Engineer: The target is human C2 domain-containing protein 3 (C2CD3), represented by this sequence: SSGLLDVGLRYRRSPRTAEGVLAARTVSISVQIIRACGLQAAAKALAEREPALQFSATVGVNASVTTHLSFLPQGEQRRTHPVACSFCPEFSHHVEFTCNLVTQHCSGEACFLAELLEFAEVIFAVYHENTKSASDIISIESCKEYLLGVVKVPTKELLIKRSGITGWY

The starting design is an 80-residue minibinder: SEKIFIYVRGDSFEKLWEIAKKIVEEARKLGLYIIVTYDPKTGTLIILITGDSPEELEKVVELAKEIAEKYGAKVEVRRE

Modelled complex:
Amino acid sequence: SSGLLDVGLRYRRSPRTAEGVLAARTVSISVQIIRACGLQAAAKALAEREPALQFSATVGVNASVTTHLSFLPQGEQRRTHPVACSFCPEFSHHVEFTCNLVTQHCSGEACFLAELLEFAEVIFAVYHENTKSASDIISIESCKEYLLGVVKVPTKELLIKRSGITGWY
Amino acid sequence: SEKIFIYVRGDSFEKLWEIAKKIVEEARKLGLYIIVTYDPKTGTLIILITGDSPEELEKVVELAKEIAEKYGAKVEVRRE
């Protein structure tokens, strides 16, 4: 596969006061999903097994991206709106995760957010979406999605780099 | 937001592709969200548009009817 995703990550904490380490109780982890490219190969591969995808493999996919911060529950993931008929979609989407500076490990023990970020990842999943046929449609779910690719970006460097992390992955 | 489903039936994949491209272009200009699906069992192009402006959604529906008529394709619309 030659698909790539252009993203940015930024970590911002409140400035420390001269008097203490508890100046910030929350931290914002900002994630920007800018665009993708090179999705044709993944779409073509899916179309080999899914005849319903032949049209999309020719004209472009209905792309969307989910974003999940690995130490948060899966239900906290976020999703872009779809961009139709493109192998190089522009999303220009921003997601912000607000996290407590002192939080809980999955074991229930209190820990600093930095301990989680050292080993955490932001997980991006790129999907193609198809509308289900009219005869199959219940008003709640009208689409079926197909995974095109997954990108994982470690959060470790956010602890060091003031300007954050940006680029193609 | 509102959803409108537009079903386009034609006898040619190439015609359906041309119709899809034009509709996607217009939906993008109007700031609407759109996905385009092809059902090969019925030869049907399924176009789902989503937006907050009923007026803008109806503009795309009317364009779809105009384009499909030009290509000799049949159109059915369902509003949700």

How does it sit?

Analyst: The structures and binding changes here are all a computational model's predictions, not observations. The binder's second strand lies along the target. Its Val36 makes a backbone hydrogen bond to target Asn62, its Thr37 hydrogen-bonds to the backbone of target Thr131, and its Tyr33 rests on target His81. From the first helix, binder Phe13 and Trp17 cover target Phe55, while binder Val24 meets target Ala84 and Cys85.

Engineer: Call the best design so far the template. What does Lys3Tyr do in the binder?

Analyst: It is disfavored by the calculation, so the template stays. Lys3, on the first strand, has no steady target contact. The tyrosine design cannot be placed reliably on the target, and the contacts do not explain why.

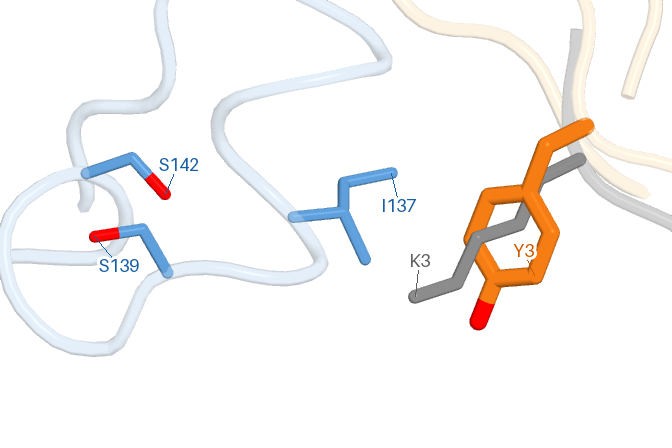
Lys3Tyr with target Ile137, Ser139 and Ser142, showing the old side chain in gray, the new in orange and target residues in blue. Dashes in these pictures mark polar contacts in a single prediction; only those that persist from model to model count as bonds in the text.

Engineer: What about Ala20Met?

Analyst: That is expected to hurt badly and is dropped. Ala20, in the first helix, only grazes target Phe55, and with methionine no dependable binding arrangement emerges. Perhaps this spot has room for a methyl group but not a long side chain.

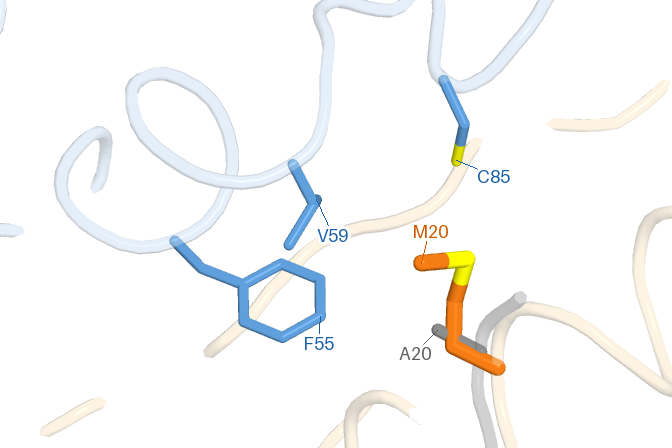
Ala20Met with target Phe55, Val59 and Cys85.

Engineer: And Val24Ile/Ile34Val?

Analyst: The calculation strongly favors this design, which becomes the template. In the helix, Ile24 keeps valine's contacts with target Ala84 and Cys85. On the second strand, Ile34 only brushes target Pro82 and Ala84, whereas Val34 settles against Ala84. One side chain gains a carbon as the other loses one, which may improve the hydrophobic fit, though neither can be credited alone. The gain comes although binder Arg28 loses its hydrogen bond to the Ala84 backbone, and binder Phe13 and Pro40 leave target Thr58 and Ala52, respectively.

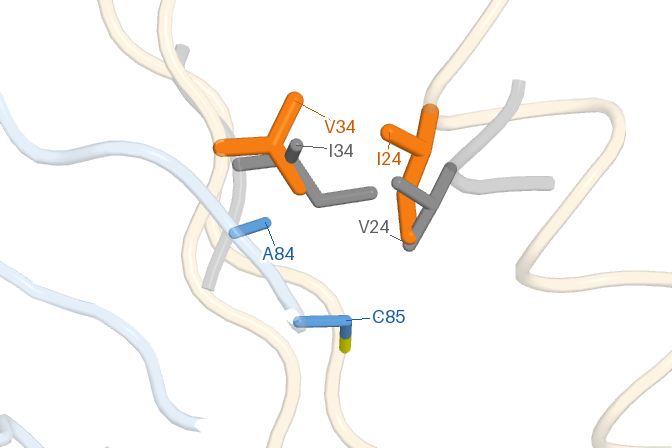
Val24Ile/Ile34Val with target Ala84 and Cys85.

Engineer: How does Phe5Tyr/Tyr33Lys/Tyr38Ile fare on that template?

Analyst: It is heavily disfavored and is not kept. In the template, binder Phe5 lies against target Thr131 and Ser142, binder Tyr33 against target His81 and Pro82, and binder Tyr38 against target Phe55. The new design has no trustworthy placement. Removing aromatic rings from the second strand may cost packing, but the added hydroxyl at position 5 could also matter.

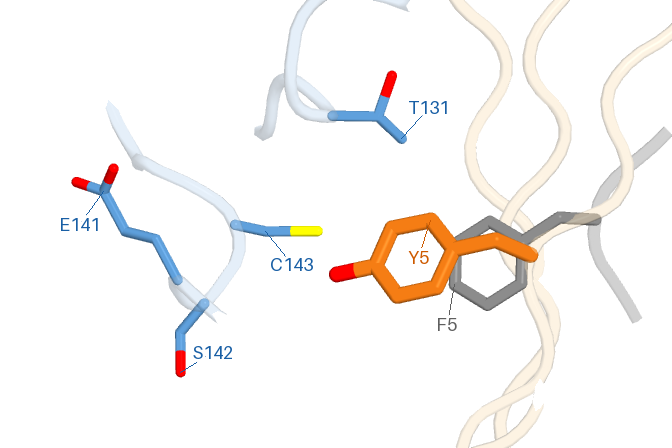
Phe5Tyr with target Thr131, Glu141, Ser142 and Cys143.

Engineer: What comes of Phe13Trp/Val60Ala?

Analyst: Predicted binding is about the same, so the template stands. The larger Trp13 keeps target Phe55 and also reaches Val59. Position 60, in the binder's second helix, has no steady target contact either way. Elsewhere, binder Phe5 trades target Thr131 and Ser142 for Ile140, and binder Lys3 loses a hydrogen bond to Ser142, while binder Tyr7 and Asp39 gain packing. These changes may cancel out.

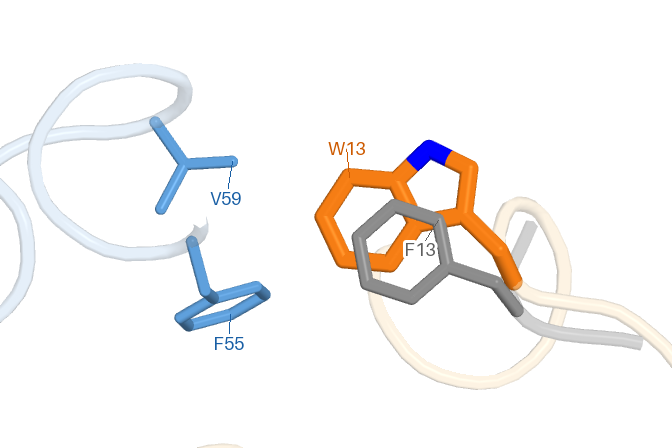
Phe13Trp with target Phe55 and Val59.

Engineer: And Asp11Met/Val60Ala?

Analyst: The calculation is essentially indifferent, and the pair is not adopted. Neither loop position 11 nor position 60 engages the target, before or after. Binder Tyr7 and Asp39 gain hydrogen bonds to target Glu141 and Ser133, respectively, possibly offset by binder Lys3 and Phe5 letting go of target Ser142.

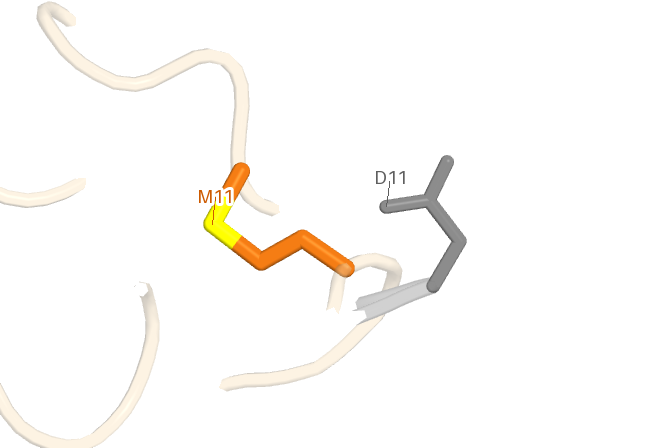
Asp11Met, with no target residue near enough to draw.

Engineer: What happens with Ile23Val/Pro40Leu/Val60Ala?

Analyst: It is expected to hurt a great deal, leaving the template unchanged. None of the replaced residues holds a steady target contact, yet the modelled complex becomes unreliable. Proline restricts the backbone, so Pro40 may shape the loop after the second strand, but this design does not isolate it.

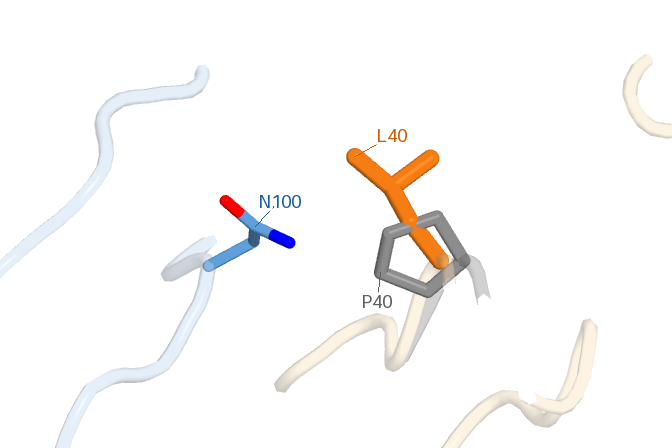
Pro40Leu with target Asn100, the old binder superimposed on the new pose.

Engineer: How about Val8Ile/Phe13Trp/Val60Ala?

Analyst: This is slightly favored and becomes the template. Trp13 again adds target Val59 to its contact with Phe55, while binder positions 8 and 60 stay out of the interface. Only Val8Ile, on the first strand, separates this from the neutral Phe13Trp/Val60Ala design, so it seems to tip the balance, perhaps through packing within the binder.

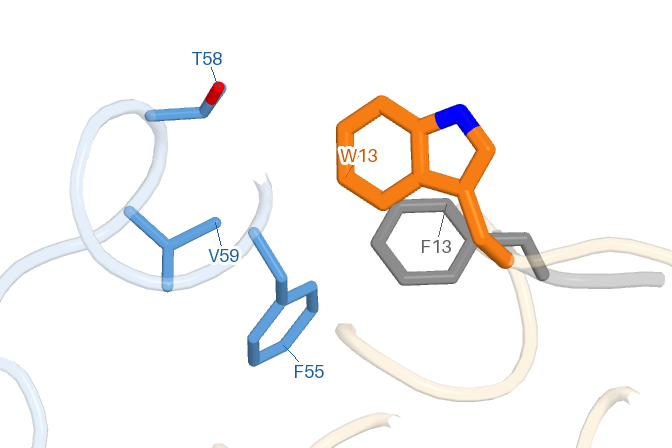
Phe13Trp with target Phe55, Thr58 and Val59.

Engineer: What does Trp17Leu/Asp39Leu do?

Analyst: The calculation strongly disfavors it, so it is set aside. Binder Trp17 spans target Phe55, Val59 and Cys85, whereas Asp39, on the second strand, only skims target Ser133. With the leucines, the binder's position is uncertain. Leucine probably cannot cover the hydrophobic patch as the broad indole ring does, although Asp39Leu may contribute.

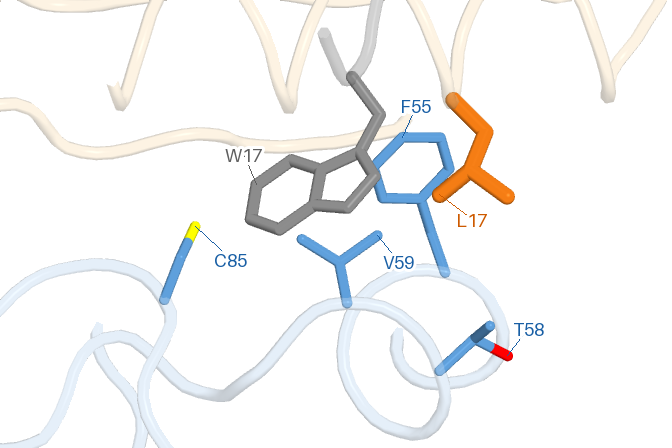
Trp17Leu with target Phe55, Thr58, Val59 and Cys85.

Engineer: And Tyr33His by itself?

Analyst: That substitution is expected to hurt severely, and tyrosine stays. Histidine still lies against target His81 and Pro82, but binder Phe5 loses target Thr131 and Ser142, and binder Thr37 loses its packing against Thr131. Binder Tyr7 picks up target Ser133 and Ile138, apparently without compensating. The smaller, more polar ring may seat the binder's sheet differently.

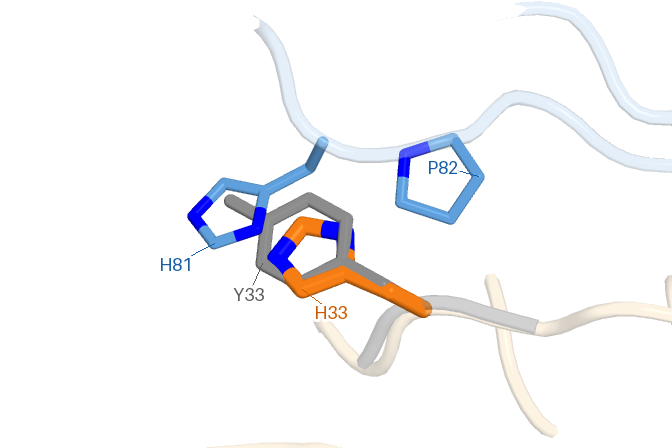
Tyr33His with target His81 and Pro82.

Engineer: What about Asp11Met/Ile23Val?

Analyst: It is expected to help a little, and both substitutions enter the template. Neither the loop position nor the helix position contacts the target steadily, before or after, so the contacts offer no explanation. Since Ile23Val and Val60Ala both appear tolerable, Pro40Leu becomes the likelier cause of the setback when those three are combined.

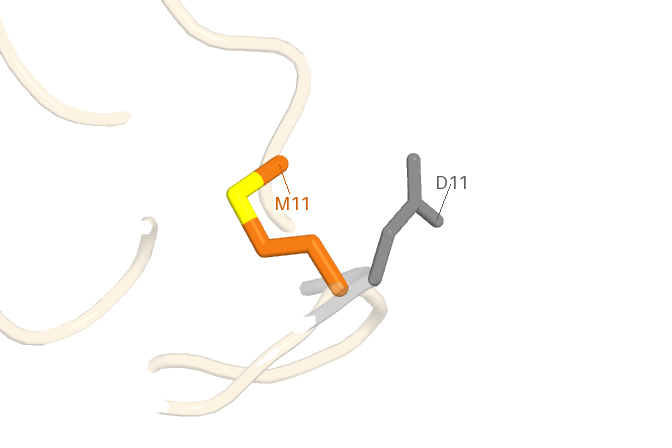
Asp11Met, with no target residue within drawing distance.

Engineer: How does Trp17Met/Thr37Tyr compare?

Analyst: It is disfavored by a wide margin and goes no further. Besides removing the indole from the target's hydrophobic patch, it replaces Thr37, which nestles against target Asn130 and Thr131 and hydrogen-bonds to the latter's backbone. No convincing complex results. Methionine may cover too little, or tyrosine may crowd the target loop, or both.

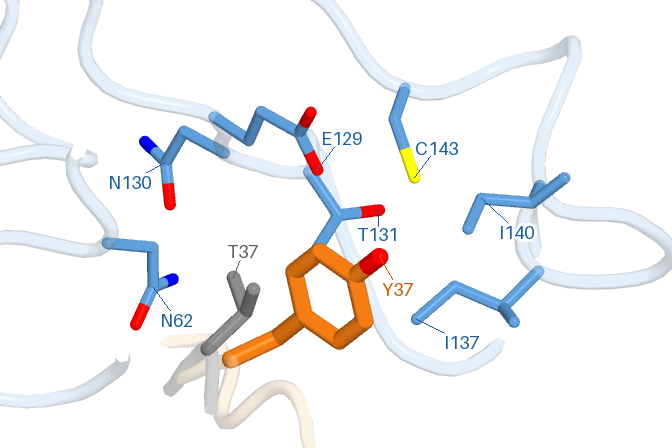
Thr37Tyr with target residues including Asn62, Glu129, Asn130 and Thr131.

Engineer: And Arg9Glu/Met11Leu/Lys41Arg?

Analyst: These are expected to hurt greatly, so the template holds. Arg9 on the first strand and the loop residues Met11 and Lys41 have no steady target partners, and the new complex is too uncertain to interpret. The charge reversal at position 9 could matter, but no contact supports that guess.

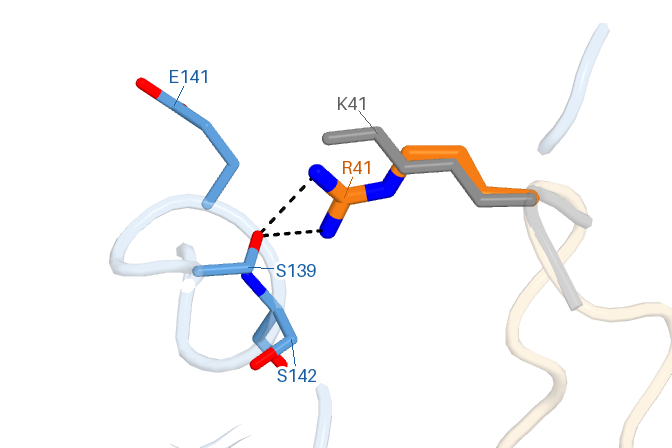
Lys41Arg with target Ser139, Glu141 and Ser142, the old binder superimposed on the new pose.

Engineer: What does Asp39Tyr do?

Analyst: It makes no appreciable difference to the prediction, and aspartate stays. In this template, Asp39 rests against target Ser133. Tyrosine lies along target Lys132 and Ser133 and hydrogen-bonds to the backbone of Thr131 and Ser133. However, binder Ile24 loses target Cys85 and binder Leu45 loses target Phe55, so gains at the loop may be paid for in hydrophobic packing.

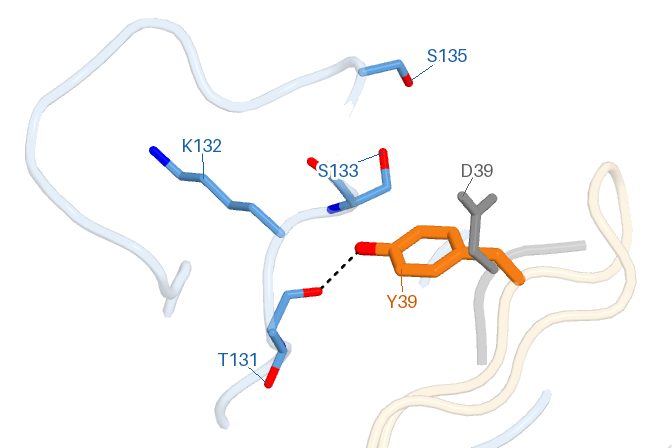
Asp39Tyr with target Thr131, Lys132, Ser133 and Ser135.

Engineer: Which design is best overall?

Analyst: The one carrying Val8Ile/Asp11Met/Phe13Trp/Ile23Val/Val24Ile/Ile34Val/Val60Ala. The calculation strongly favors it over the start and models its interface with confidence. Its sequence is: SEKIFIYIRGMSWEKLWEIAKKVIEEARKLGLYVIVTYDPKTGTLIILITGDSPEELEKAVELAKEIAEKYGAKVEVRRE

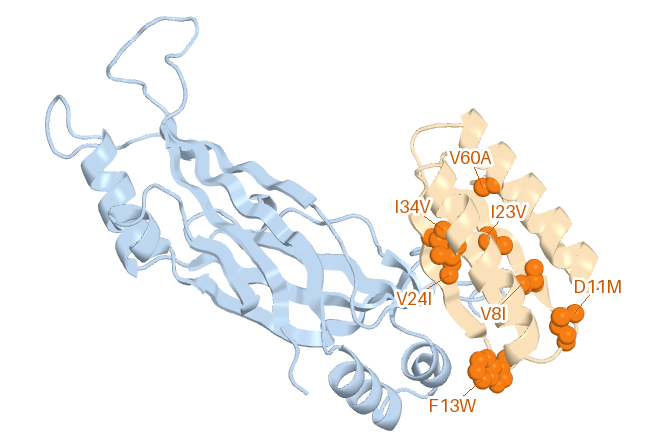
The whole final complex, with the target pale blue, the binder pale orange and side chains that differ from the start as orange spheres.

Engineer: So what does this target want from a binder?

Analyst: The predictions favor broad hydrophobic cover over target Phe55, Val59 and Cys85. Binder Trp17 spans that patch, supported by Val36, Tyr38, Leu45 and either phenylalanine or tryptophan at 13. Beside target Ala84, they favor the branched pair Ile24 and Val34, which together bring the largest predicted gain.

Along the second strand, they favor tyrosine over histidine at 33, against target His81 and Pro82. The preferred designs also retain Val36's backbone hydrogen bond to target Asn62, with binder Ile35 packed alongside, and the small, polar Thr37 at target Thr131, where binder Phe5 and Ile46 also sit.

The predictions argue against methionine at binder position 20 and tyrosine at 3. Replacing Trp17, Thr37, Tyr38 or Pro40 also looks risky, though that evidence comes only from combined substitutions. Extra contacts with the target loop around Ser133 bring no predicted benefit when existing packing is lost alongside them.